# Mutational analysis of a nanobody against the Z-binding domain of human double-stranded RNA-specific adenosine deaminase

The nanobody covers a surface of helices and loops on the Z-binding domain of human double-stranded RNA-specific adenosine deaminase. This surface takes in the N-terminal segment, one face of the following helix, and a glycine-threonine-proline loop with its flanking helices.

Target sequence: LSIYQDQEQRILKFLEELGEGKATTAHDLSGKLGTPKKEINRVLYSLAKKGKLQKEAGTPPLWKIAV

Starting nanobody: QVQLVESGGGLVQPGGSLRLSCAASGFSFSSSTIGWSGWFRQAPGQGLEAVAAIFNFDGNPYYADSVKGRFTISRDNSKNTLYLQMNSLRAEDTAVYYCAARYAFDDDSDSPIIYWGQGTLVTVSS

Structure prediction before any mutation:
Amino acid sequence: LSIYQDQEQRILKFLEELGEGKATTAHDLSGKLGTPKKEINRVLYSLAKKGKLQKEAGTPPLWKIAV
Amino acid sequence: QVQLVESGGGLVQPGGSLRLSCAASGFSFSSSTIGWSGWFRQAPGQGLEAVAAIFNFDGNPYYADSVKGRFTISRDNSKNTLYLQMNSLRAEDTAVYYCAARYAFDDDSDSPIIYWGQGTLVTVSS
Repeated sequence: LSIYQDQEQRILKFLEELGEGKATTAHDLSGKLGTPKKEINRVLYSLAKKGKLQKEAGTPPLWKIAV
Repeated sequence: QVQLVESGGGLVQPGGSLRLSCAASGFSFSSSTIGWSGWFRQAPGQGLEAVAAIFNFDGNPYYADSVKGRFTISRDNSKNTLYLQMNSLRAEDTAVYYCAARYAFDDDSDSPIIYWGQGTLVTVSS
């Protein structure tokens, strides 16, 4: 659904509200934001490429606001 | 039983206004079990288009570019009703308008549960 195209600010807000240095999974974001995990991951990788998020390697990866 | 019932459609001249309503039963639009609620439309011979939605996490709306500045989505939680105020209507706004709500679902399913109304016809014609 095209309604998921503007998710960047919503994802950033969620991660900012977790607290500085805190990270979470795409699965948690998907459930909390009502947005399919595929769409969450597309935006997470895009934001990380832009330098706005950091990906912590793992299974599953963890994501947080970049410092 | 989950139900979404749209009303407020009809025939209107270009430049006119309509207000669509969607009353929900069996769930609350404001419940943490709902990720978003919104309006979709399907014009004759066209696919389904997202028009506007409210995401429950932050209350911020999405609007399609084609309706920005003309349409306003809103919700009255006390009446459990979602609205679409449509102003400056154009012929291309002619469509069946559907109310929808997505269940905020936490498991690994690729098929989210979306509740749909029956649709209400909006015709914009001289």

All structures and binding outcomes described here come from computational prediction, not from measurement. Residues are numbered sequentially along each chain, not by an antibody scheme. Each variant is built on and compared with the baseline, the best design up to that point.

## D106L/D108Q

In CDR3, D106 makes a backbone hydrogen bond with target H27, and D108 forms a salt bridge with target K37. Replacing both leaves predicted affinity about the same. L106 rests against target S30 and G31, while Q108 finds no lasting partner. Binder D110 takes over the salt bridge, which may offset the loss. The starting design remains the baseline.

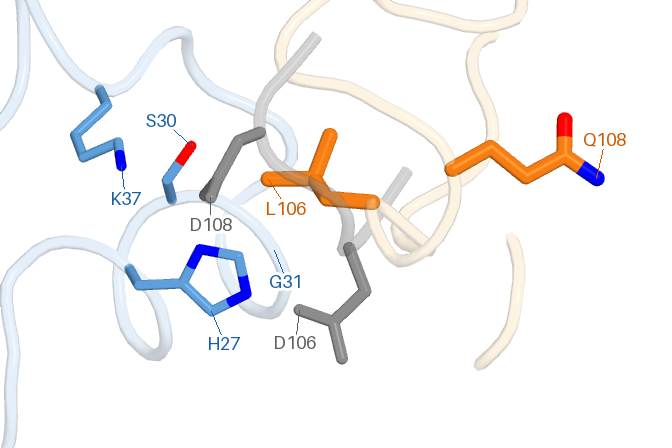
D106L/D108Q, with old side chains in gray, new ones in orange, and target H27, S30, G31 and K37 in blue. In every panel, a dashed line is a polar contact in that particular model; a bond that most other predictions lack is treated as absent in the text.

## A53L

A53L enlarges a CDR2 residue that only grazes target I3. The predicted effect is negative, and the mutation is dropped. Leucine does reach I3, and binder D107 gains contacts with target H27 and K37, but binder R102 stops packing against target G34. The added bulk may shift how the nanobody sits.

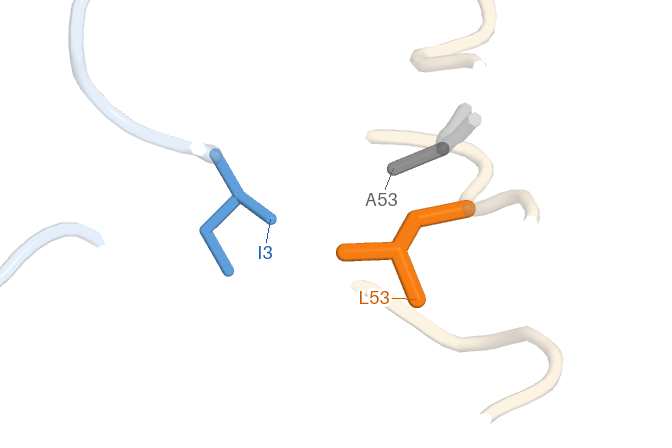
A53L beside target I3.

## A53V/N60Y

Here the same alanine near target I3 becomes valine, and tyrosine replaces CDR2 residue N60, which has a backbone hydrogen bond with target R10. The pair is predicted to improve binding and becomes the baseline. V53 lies against I3, while Y60 meets R10 and hydrogen-bonds to target D6. Valine may fill space that leucine overfills, and tyrosine offers both a ring and a hydroxyl, but neither can be credited alone.

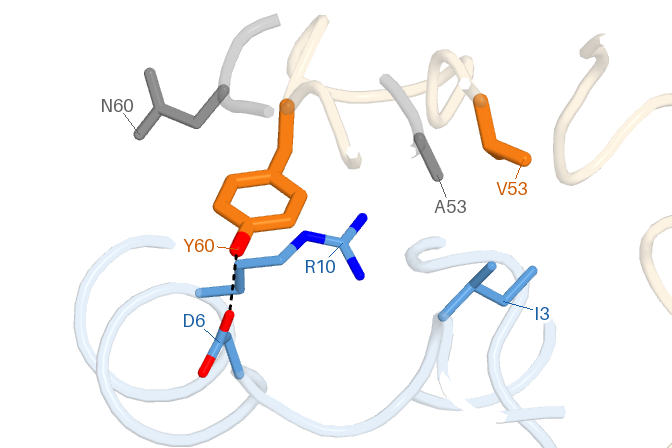
A53V/N60Y with target I3, D6 and R10.

## F55Y/R102D

F55 in CDR2 sits against target I3, Y4 and R10, and R102 in CDR3 against target P36. With tyrosine and aspartate in their places, the variant ranks far worse and is discarded. The prediction yields no reliable arrangement of the complex. Burying a hydroxyl or reversing the charge could each be costly, and this pair does not separate them.

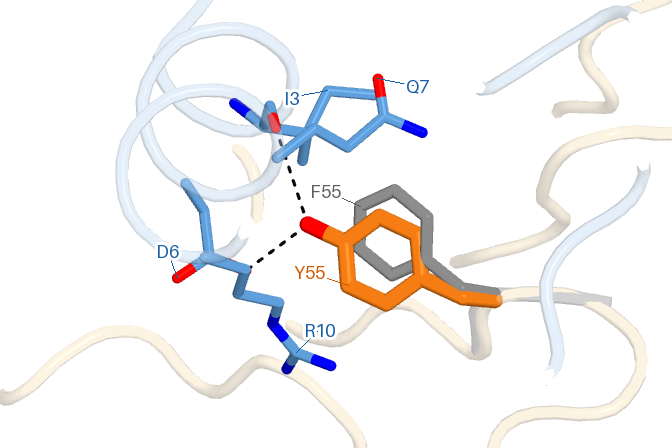
F55Y with target I3, D6, Q7 and R10, the old binder superimposed on the new pose.

## Y60H

Histidine replaces the CDR2 tyrosine that bonds to target D6 and leans on R10. The ranking hardly moves, so Y60 stays. H60 keeps the R10 contact without the bond to D6, suggesting that this bond is dispensable or is offset by new contacts, such as those of binder D107 with target H27 and S30.

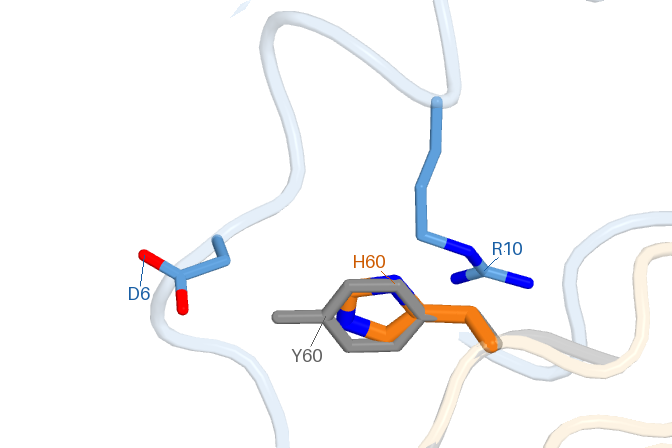
Y60H next to target D6 and R10.

## R102E

R102E reverses the charge of the CDR3 residue lying against target P36. Predicted affinity is much lower, no dependable pose emerges, and the baseline is retained. An acid at this position is thus enough to disrupt the modelled interface, perhaps because it must shed water beside an uncharged stretch of loop. The same cost could have affected F55Y/R102D.

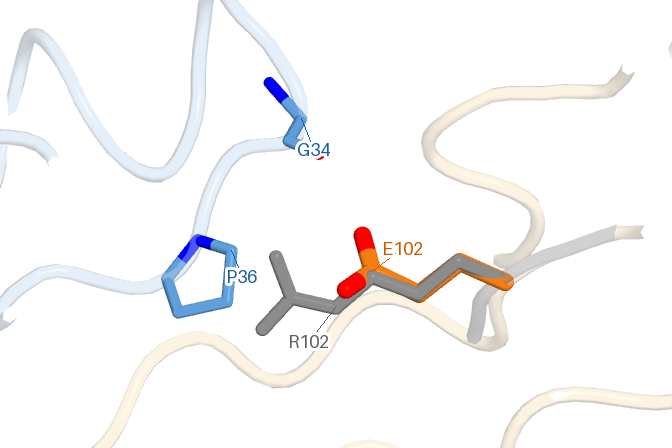
R102E near target G34 and P36, with the old binder overlaid on the new pose.

## D58K

D58 in CDR2 forms a salt bridge with target R10. Changing it to lysine has an essentially neutral predicted effect, and D58 is kept. K58 pairs with target E17 instead. Because this helix presents both charges, one salt bridge can apparently stand in for the other.

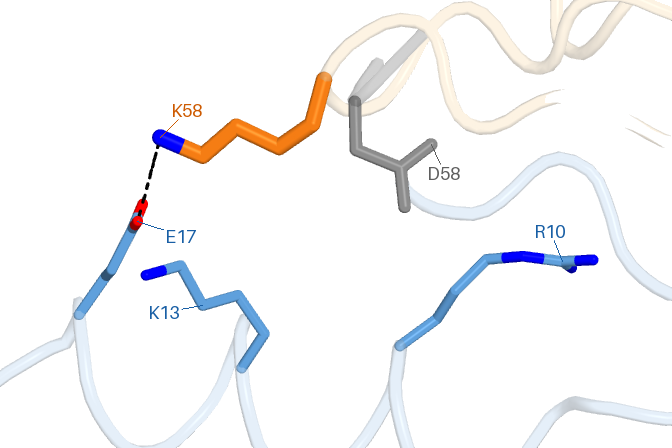
D58K with target R10, K13 and E17.

## Y62F/A104N

Y62 in CDR2 hydrogen-bonds to target S2 and contacts I3, while A104 in CDR3 just brushes target S30 and G31. The double mutation comes out level in the prediction and is not adopted. F62 lies against S2 and I3, and N104 bonds to the G31 backbone. The ring at position 62 may matter more than its hydroxyl, although the new bond could mask a loss.

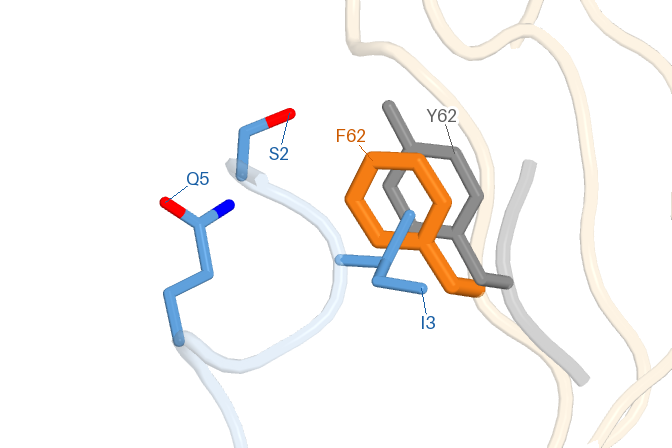
Y62F alongside target S2, I3 and Q5.

## W36L

W36 in CDR1 covers target I3 and Y4 and hydrogen-bonds to Y4. Leucine here is predicted to impair binding severely, so tryptophan stays. L36 scarcely reaches I3, and packing is also lost between binder V53 and target I3 and between binder F40 and target L1. The broad indole probably helps seat the target's whole N-terminal segment.

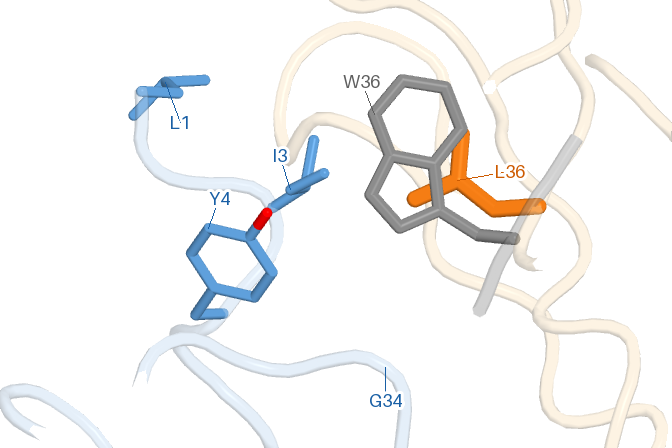
W36L among target L1, I3, Y4 and G34.

## W36L/F105S

This variant again replaces the tryptophan at target I3 and Y4, and puts serine in place of CDR3 residue F105, which contacts target H27 and G31. It comes out far behind in the prediction and is set aside. No binding geometry can be assigned with confidence. Since W36L alone is so damaging, the share of F105S is unknown.

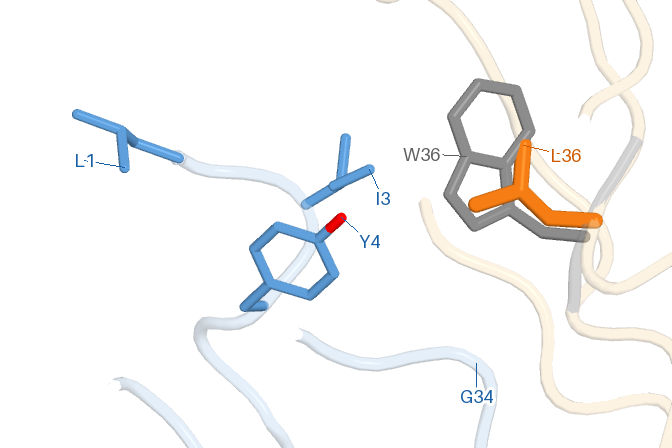
W36L in the double variant, with target L1, I3, Y4 and G34.

## F57Y

F57Y adds a hydroxyl to a CDR2 ring that rests on target F14 and K32. Predicted affinity is higher, and the mutation joins A53V/N60Y in the baseline. Y57 touches the same residues as phenylalanine, so the contacts do not explain the gain.

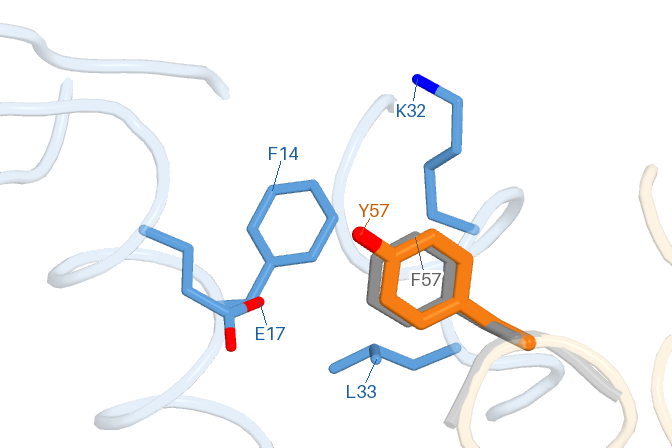
F57Y with target F14, E17, K32 and L33.

## R102L

In this baseline, binder R102 only skims target Y4, G34, T35 and P36. Substituting leucine has a positive predicted effect and is carried forward. L102 settles against G34, and binder F105 moves from target G31 to G34, T35 and P36, although binder D108 loses its salt bridge with target K37. A compact nonpolar side chain probably lets CDR3 fit the loop more closely, without the cost of burying a charge.

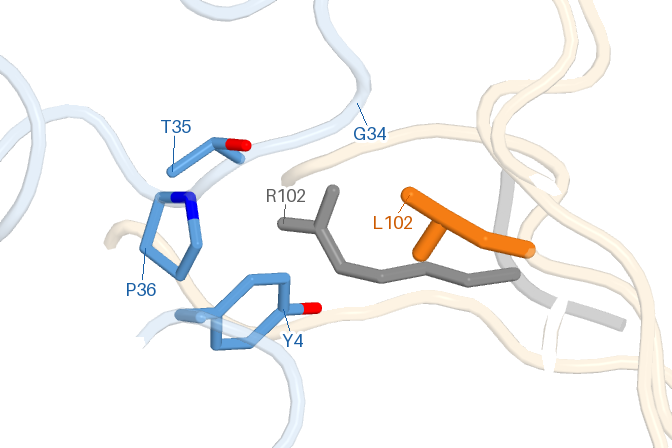
R102L beside target Y4, G34, T35 and P36.

## L102E/F105T

Both mutations alter CDR3 at the target loop, where binder L102 meets G34 and binder F105 spans G34 to P36. The variant ranks much worse, lacks a trustworthy pose and is rejected. This agrees with the earlier acids at position 102, though removing the aromatic ring may also contribute.

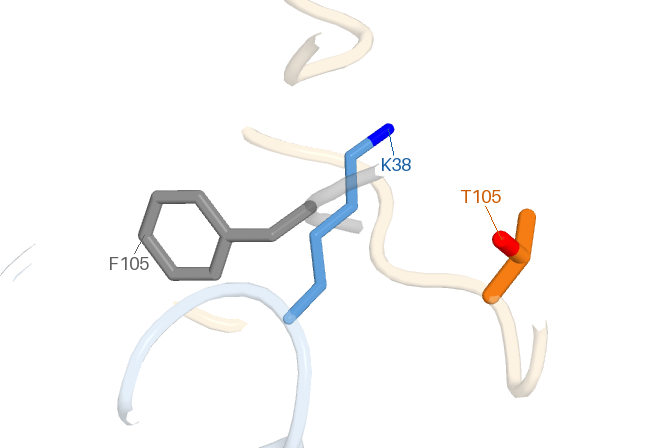
F105T and target K38, with the old binder superimposed on the new pose.

## Y60K

Binder Y60 now contacts target D6 and R10 and hydrogen-bonds to D6. With lysine there, predicted binding is little changed, and the baseline stands. K60 makes only glancing contact with R10, while binder Y57 gains contacts with target R10, K13 and the F14 backbone. As with histidine, adjustments elsewhere may compensate.

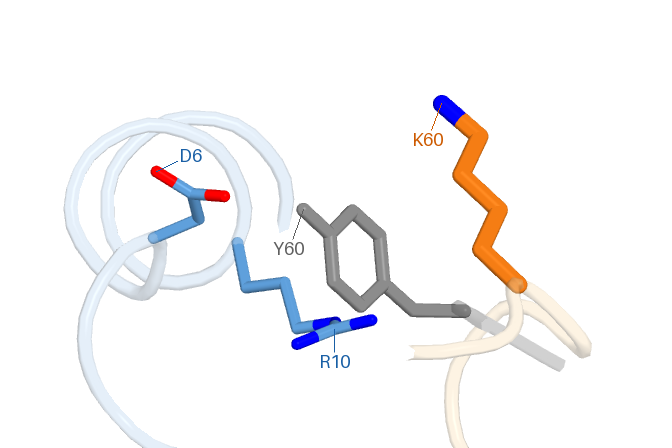
Y60K near target D6 and R10.

## Y57D/D110Y

Y57 in CDR2 lies on target F14, while D110 in CDR3 contacts target P36 and K37 and bonds to the backbone of K37 and K38. The predicted effect of exchanging these residue types is strongly negative, and neither mutation is kept. The pose becomes uncertain. Aspartate is probably a poor partner for F14, and tyrosine may not replace a carboxylate at the target backbone, but the two effects cannot be separated.

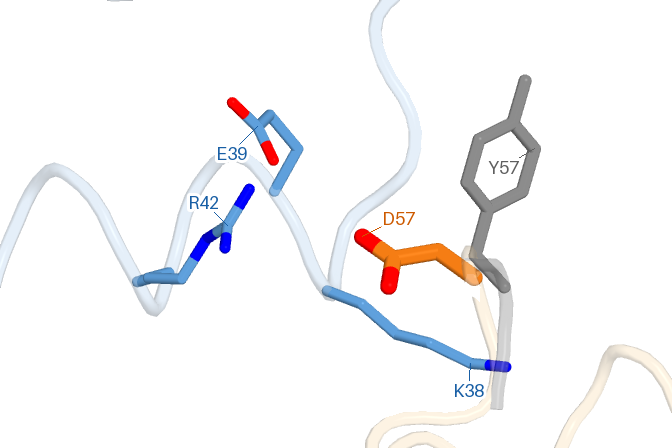
Y57D with target K38, E39 and R42, the old binder overlaid on the new pose.

## Y57I

Y57I puts a branched aliphatic side chain in place of the ring touching target F14. It ranks about equal to the baseline, which keeps Y57. I57 still contacts F14, suggesting that nonpolar surface can serve here without aromaticity. Nearby, binder Y60 trades its contacts with target D6 and R10 for a backbone hydrogen bond with R10.

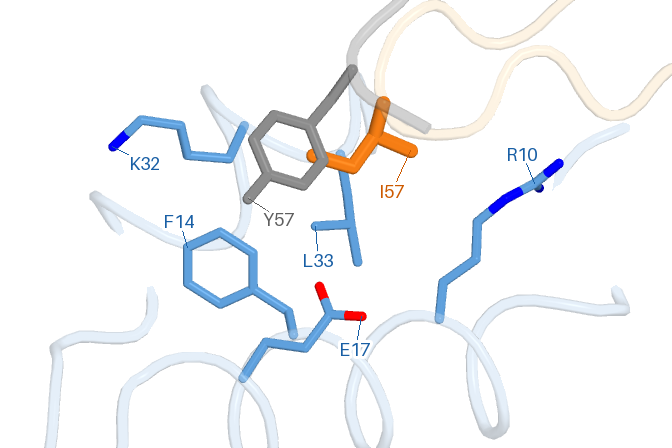
Y57I among target R10, F14, E17, K32 and L33.

## A53V/F57Y/N60Y/R102L

The best design overall carries A53V/F57Y/N60Y/R102L. It ranks far better than the starting nanobody, and its interface is predicted with confidence.

Final nanobody: QVQLVESGGGLVQPGGSLRLSCAASGFSFSSSTIGWSGWFRQAPGQGLEAVAVIFNYDGYPYYADSVKGRFTISRDNSKNTLYLQMNSLRAEDTAVYYCAALYAFDDDSDSPIIYWGQGTLVTVSS

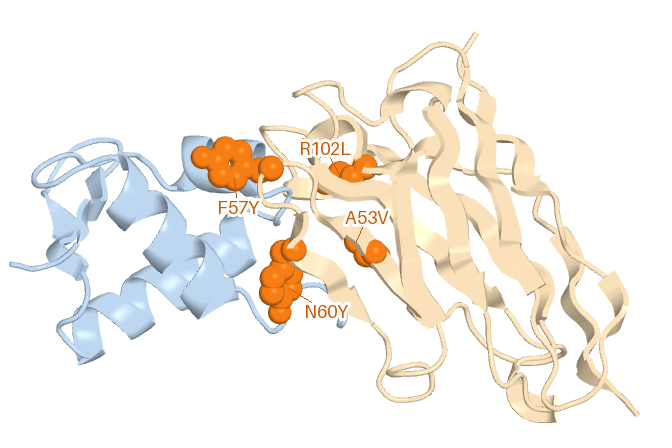
The final complex, with the target in pale blue, the binder in pale orange and side chains that differ from the start as orange spheres.

The predictions favor a hydrophobic cluster around target I3 and Y4, formed by binder W36, V53, F55 and Y62, with framework F40 at target L1. Tryptophan at position 36 has the clearest support, whereas valine at 53 and phenylalanine at 55 are assessed only in double variants. Along the first helix, binder position 57 does best with tyrosine or isoleucine against target F14. Binder position 58 accepts either charge, and position 60 tolerates tyrosine, histidine or lysine.

At the target's G34 to P36 loop, the predictions favor nonpolar cover from binder L102, accompanied by F105, with D110 bonding to the adjoining target backbone. They argue most clearly against an acid at binder position 102 and against leucine at 36 or 53. Small polar residues at 105, aspartate at 57 and tyrosine at 55 or 110 also warrant caution, although each appears only alongside another mutation.